Antibody variants against the molybdopterin synthase sulfur carrier subunit

The surface this antibody Fv covers is a sheet with exposed hydrophobic side chains, bordered by charged loops and the C-terminal tail. It belongs to the molybdopterin synthase sulfur carrier subunit of Actinomycetes. All structures and binding effects here are computed, not measured.

Target: MTVQLTIRYFAAARAAAGTDEQIIAVEPGTTIAALVDRLGADKPELAKVLQRCSFLLDGVATRDRDTLLDGAGSVDVLPPFAGG

Starting design: VH: QVQLVESGGGVVRPGRSLRLSCAASGFTSSSYAMNWVRQAPGKGLEWVAYISSKGRRKYYRDSVKGRFTISRDDSKNTLYLQMNSLRTEDTAVYYCARYQQESDSDGDGIIFRQVWGLGTTVTVSS VL: DIVMTQSPLSLSVTPGEPASISCRSSQSLLYGDIYSFLDWYLQKPGHSPQLLIYLAYRRASGVPDRFSGSGSGTEYTLKISRVEAEDVGVYYCMQTEDYKTTFGQGTKLEIK

Numbering is sequential along each chain. Binder residues are labelled heavy-chain or light-chain, and all others are the target's. Each variant is built from and compared with the parent, the best design so far.

1. Light-chain Tyr35, in CDR-L1, rests on target Leu78 and Pro79 and hydrogen-bonds to the Pro79 backbone. Does Tyr35Asn make this binder stickier to the target? Result: Yes, it is predicted to be much stickier, and the variant becomes the parent. Asparagine keeps the Pro79 bond and adds others to target Ser54 and the Phe81 backbone, while heavy-chain Ile110 gains contact with Phe81. A short amide probably fits these polar groups better than a bulky ring.

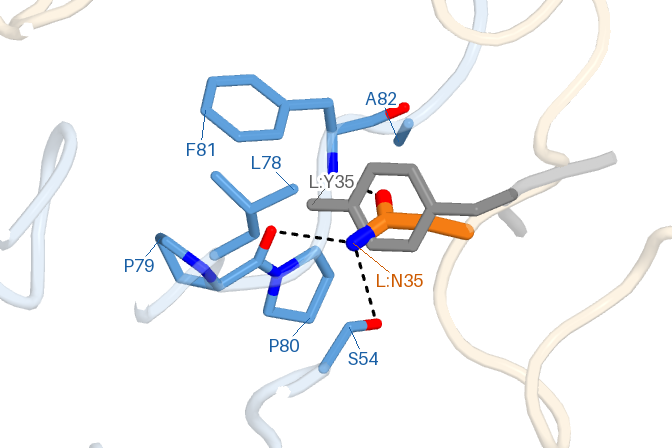
Light-chain Tyr35Asn near target Ser54, Pro79 and Phe81, with the old side chain gray, the new one orange and target residues blue. Each close-up shows one of several predicted models, with close polar atoms joined by dashes; the text goes by what most predictions agree on, which may be fewer bonds.

2. In CDR-H2, heavy-chain Lys54 lies against target Gly73, and heavy-chain Arg56 against Gly71. Would Lys54Gln with Arg56Gly help or hurt the interaction? Result: Help, by prediction, and both are carried forward. The new residues only graze those glycines, but heavy-chain Arg57 settles onto target Gly71 and heavy-chain Gln101 onto Leu56. Less bulk or positive charge may let the loop seat better, though neither substitution can be credited alone.

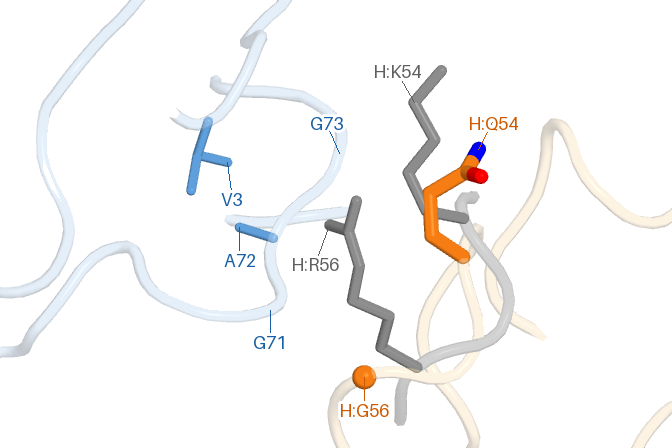
Heavy-chain Lys54Gln and Arg56Gly beside target Gly71, Ala72 and Gly73.

3. Light-chain Leu29, in CDR-L1, hydrogen-bonds through its backbone to target Arg63. True or false: Leu29Thr would cost the binder some of its binding? Result: True, predicted binding is lost, so the parent stays. The backbone bond disappears, as does a salt bridge from light-chain Asp33 to target Arg52. Leucine may support a loop shape that the smaller, beta-branched threonine cannot.

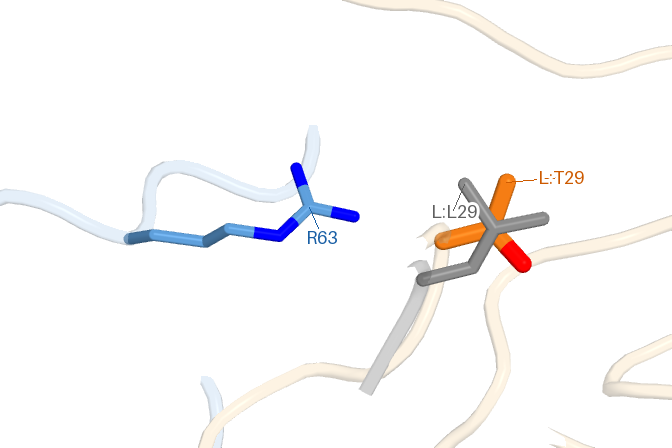
Light-chain Leu29Thr beside target Arg63.

4. Heavy-chain Asp108, in CDR-H3, only brushes target Ala11 and Arg14. Does Asp108Tyr make the binder stickier? Result: No, it is predicted to be far less sticky and is dropped. Tyrosine makes only glancing contact with Ala11, and light-chain Asp33 loses its salt bridge to target Arg52. A negative charge near Arg14 may be useful, but the contacts do not explain so large a loss.

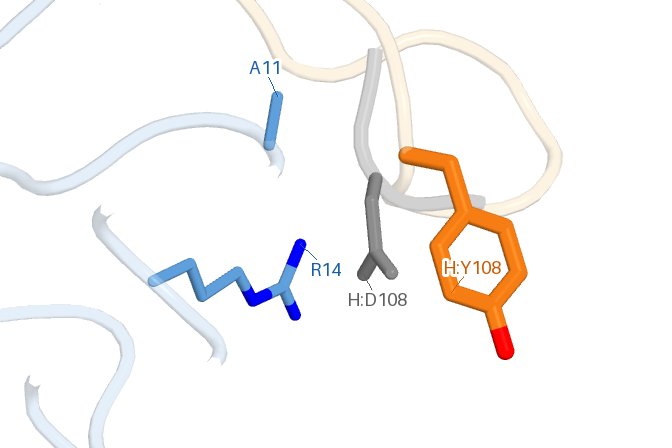
Heavy-chain Asp108Tyr near target Ala11 and Arg14.

5. Heavy-chain Glu102, also in CDR-H3, scarcely reaches target Phe10. Would Glu102Trp help or hurt? Result: It is expected to hurt, and the parent stands. Tryptophan covers target Phe10, Leu56 and Leu78, but neighboring heavy-chain Gln101 loses its contact with Leu56 and its backbone bond to Arg8. The large ring seems to gain its hydrophobic contacts by displacing existing interactions.

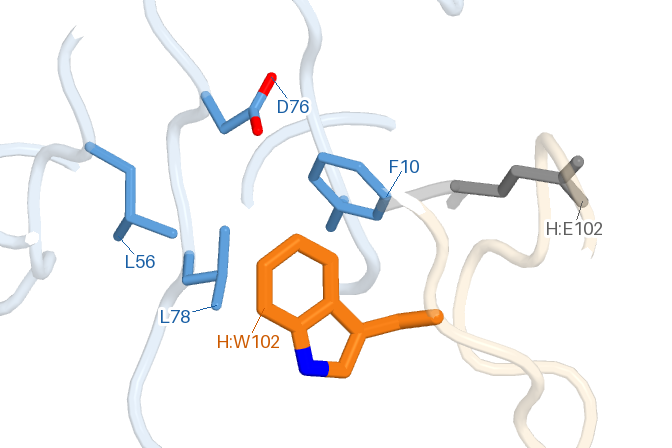
Heavy-chain Glu102Trp with target Phe10, Leu56 and Leu78, the old binder laid onto the new pose.

6. The backbone of heavy-chain Gly107, in CDR-H3, hydrogen-bonds to target Arg14. True or false: Gly107Ser would cost some binding? Result: True, modelled binding falls, and glycine stays. The Arg14 bond survives, but contacts shuffle elsewhere, with heavy-chain Gln101 letting go of target Arg8 and Leu56. Glycine may permit a turn that serine strains, although the local contacts show no cause.

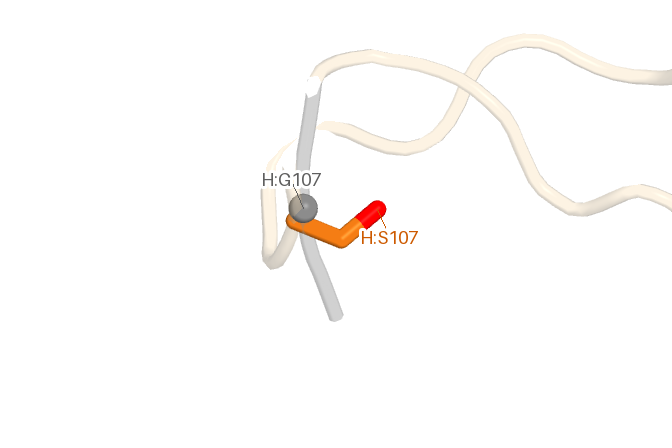
Heavy-chain Gly107Ser, with no target residue close enough to be drawn.

7. In the parent, light-chain Glu97 of CDR-L3 makes only faint contact with target Arg63. Does Glu97Leu make the binder stickier? Result: Yes, it is computed to be stickier, and this is the new parent. Leucine lies against Arg63 and heavy-chain Arg57 reaches target Ala72, although two CDR-L1 backbone bonds to Arg63 go. Arginine has a long nonpolar stem, and covering it may be worth more than a loosely paired opposite charge.

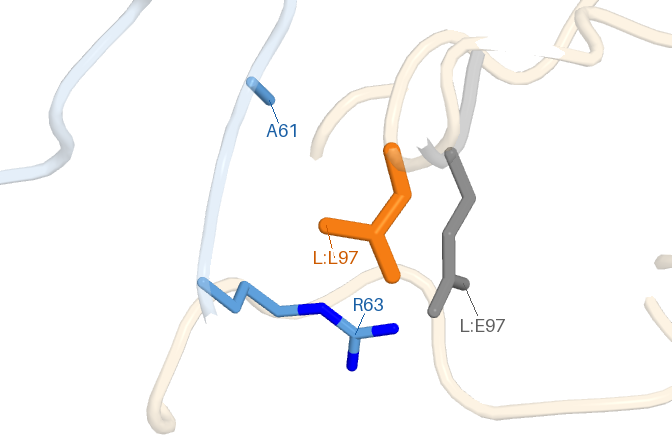
Light-chain Glu97Leu with target Ala61 and Arg63, the old binder laid onto the new pose.

8. Heavy-chain Ser52, in CDR-H2, sits against target Asp58, and light-chain Ile34, in CDR-L1, against Arg52 and Pro80. Would heavy-chain Ser52Ala with light-chain Ile34Glu help or hurt? Result: Hurt, by a wide predicted margin, and neither is kept. Alanine still meets Asp58, while glutamate retains Pro80 and forms a salt bridge with Arg52. However, CDR-H3 loses contacts with target Leu56 and Leu78. The new charge pair may not repay that lost packing, but the two substitutions' effects cannot be separated.

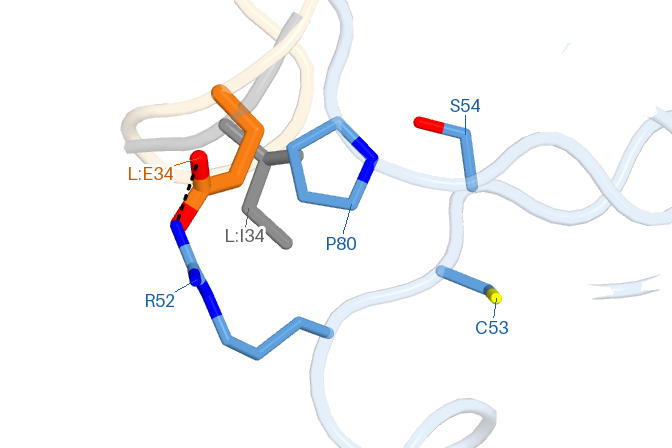
Light-chain Ile34Glu near target Arg52 and Pro80.

9. Heavy-chain Ala33, in CDR-H1, nestles against target Asp58. True or false: Ala33Leu would cost some binding? Result: True, binding is predicted to weaken, so alanine remains. Leucine finds no stable contact, and heavy-chain Tyr50 and Ser52 both lose their hold on Asp58. The space beside this aspartate probably suits only a small side chain.

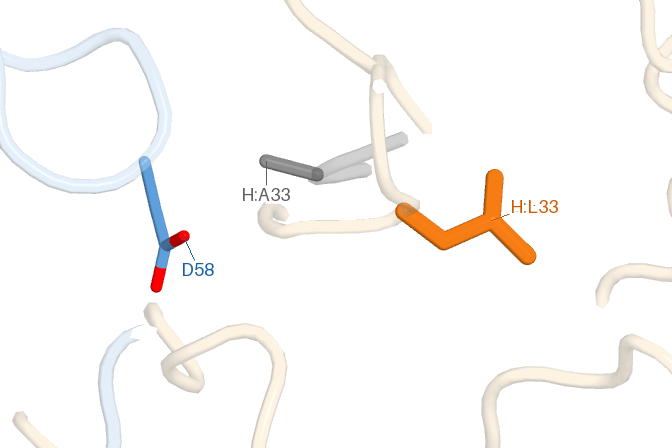
Heavy-chain Ala33Leu beside target Asp58.

10. Heavy-chain Gly56, in CDR-H2, just skims target Gly71. Does Gly56Asp make the binder stickier? Result: No, it is modelled as far less sticky, and the parent is unchanged. Aspartate hardly engages target Asp70 and Gly71, while heavy-chain Arg57 comes off Gly71 and heavy-chain Tyr50 loses its bond to the Asp58 backbone. Repulsion from Asp70 or the loss of glycine's flexibility could be responsible.

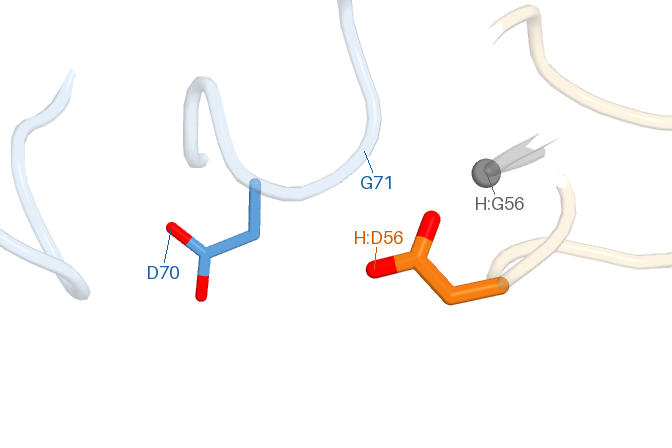
Heavy-chain Gly56Asp near target Asp70 and Gly71.

11. In CDR-L1, light-chain Tyr31 lies across target Ser54 and Ala61 through Arg63, hydrogen-bonding to the Phe55 and Thr62 backbones. Light-chain Asn35 bonds to target Ser54, Pro79 and Phe81. Would Tyr31Phe with Asn35Tyr help or hurt? Result: They are predicted to hurt greatly and are discarded. The pose shifts. Phenylalanine still packs but has no hydroxyl to bond with, and the restored tyrosine keeps only the Pro79 bond. Lost hydrogen bonds probably matter, as variant 1 suggests for the asparagine, but phenylalanine's share is unknown.

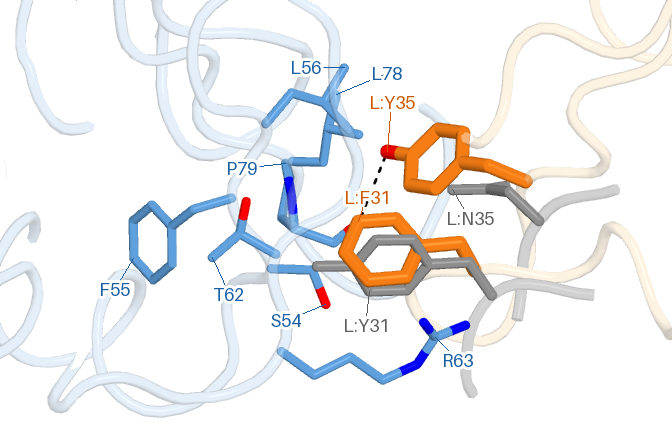
Light-chain Tyr31Phe and Asn35Tyr with target Ser54, Phe55, Thr62 and Pro79, the old binder laid onto the new pose.

12. Heavy-chain Gly56 lightly touches target Gly71, while light-chain Asn35 links target Ser54 to the backbone of the tail. True or false: heavy-chain Gly56Phe with light-chain Asn35Leu would cost some binding? Result: True, the predicted loss is large, and the parent stays. The complex cannot be modelled reliably, so new contacts are unknown. Leucine cannot make asparagine's side-chain hydrogen bonds, and phenylalanine may crowd CDR-H2; either could contribute.

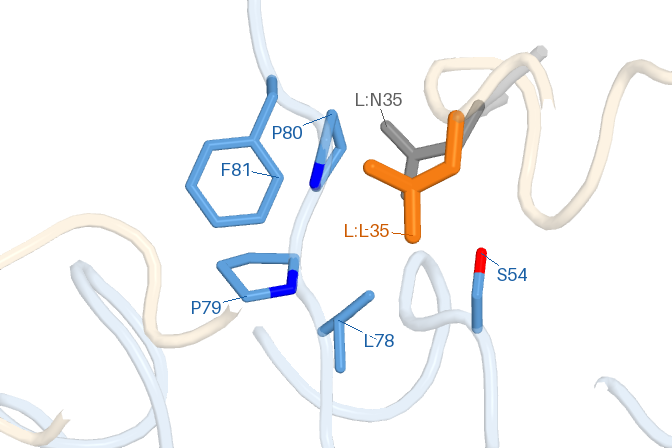
Light-chain Asn35Leu with target Ser54, Pro79 and Phe81, the variant laid onto the parent's pose.

13. Heavy-chain Arg57, in CDR-H2, bonds to the backbones of target Leu68 and Asp70 and leans on Gly71 and Ala72. Heavy-chain Ile110, in CDR-H3, fits against target Phe10, Leu78 and Phe81. Does Arg57Asp with Ile110Trp make the binder stickier? Result: No, it is expected to be much less sticky, and both are dropped. Aspartate merely grazes Asp70 and Gly71, and tryptophan keeps only Phe10. The acid is probably too short and unfavorably charged, and the ring too bulky, though neither is tested alone.

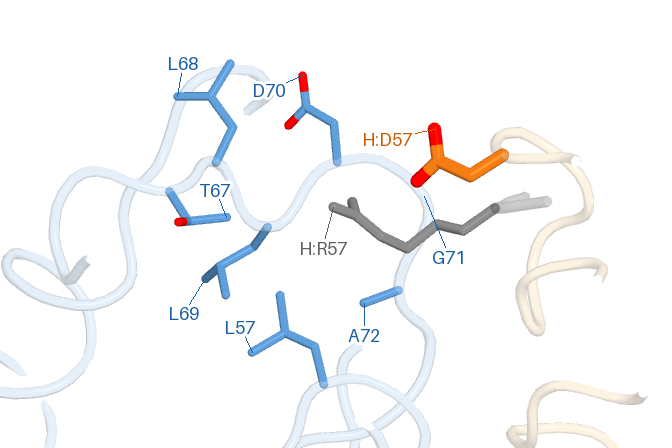
Heavy-chain Arg57Asp near target Leu68, Asp70, Gly71 and Ala72.

14. In CDR-H3, heavy-chain Gln101 contacts target Phe10 and Leu56, and heavy-chain Ile110 contacts Phe10, Leu78 and Phe81. Would Gln101Phe with Ile110Arg help or hurt? Result: Hurt, according to the prediction, so the parent holds. Each new residue packs against Phe10 alone, and the arginine brings its positive charge close to target Arg8. Repulsion and poorer hydrophobic coverage are both plausible causes.

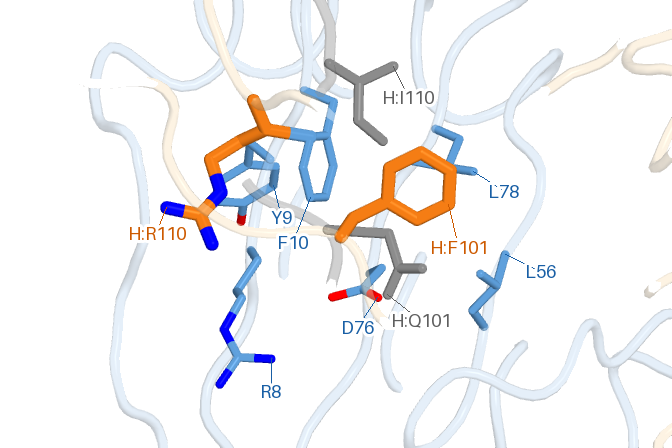
Heavy-chain Gln101Phe and Ile110Arg with target Arg8, Phe10, Leu56 and Leu78, the old binder laid onto the new pose.

15. Light-chain Tyr99, in CDR-L3, has only marginal contact with target Val60. True or false: Tyr99Glu would cost some binding? Result: True, computed binding drops, and tyrosine stays. Glutamate sits more firmly against Val60, but heavy-chain Arg57 leaves target Gly71 and Ala72, and heavy-chain Gln101 leaves Leu56. A charged group is probably a poor partner for nonpolar valine.

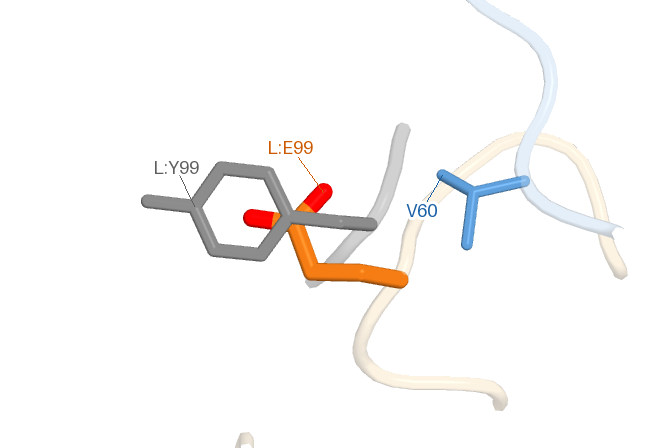
Light-chain Tyr99Glu beside target Val60.

The best design overall is variant 7, which carries light-chain Tyr35Asn and Glu97Leu with heavy-chain Lys54Gln and Arg56Gly. It is predicted to bind far better than the start, and its interface is modelled with confidence.

Final design: VH: QVQLVESGGGVVRPGRSLRLSCAASGFTSSSYAMNWVRQAPGKGLEWVAYISSQGGRKYYRDSVKGRFTISRDDSKNTLYLQMNSLRTEDTAVYYCARYQQESDSDGDGIIFRQVWGLGTTVTVSS VL: DIVMTQSPLSLSVTPGEPASISCRSSQSLLYGDINSFLDWYLQKPGHSPQLLIYLAYRRASGVPDRFSGSGSGTEYTLKISRVEAEDVGVYYCMQTLDYKTTFGQGTKLEIK

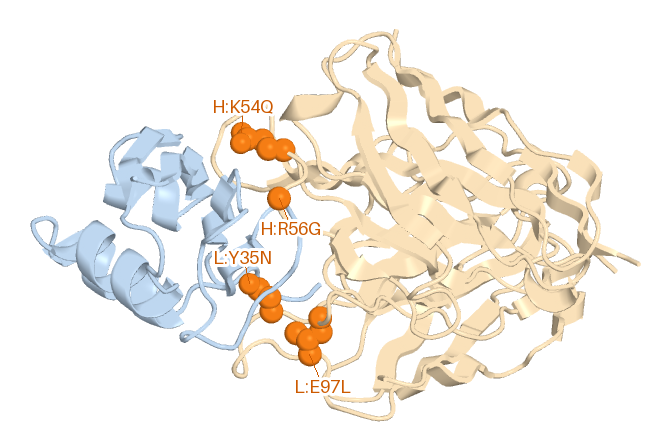
The whole final complex, with the target pale blue, the binder pale orange and side chains that differ from the start as orange spheres.

What does this target want from a binder? The predictions favor hydrogen bonds to its exposed backbone, most clearly from a short amide at light-chain position 35, with light-chain Tyr31 and heavy-chain Arg57 supplying others. They favor moderately sized side chains, heavy-chain Gln101 and Ile110, over the hydrophobic patch of target Phe10, Leu56, Leu78 and Phe81, and a nonpolar light-chain Leu97 against target Arg63. Small residues appear to suit heavy-chain positions 33, 56 and 107.

The predictions disfavor adding large aromatics to CDR-H3, replacing light-chain Leu29 with threonine, and placing acids beside target Asp70 or Val60. With less certainty, they also disfavor positive charge near target Arg8. A new contact or salt bridge is no assurance of better predicted binding when it disturbs the rest of the interface.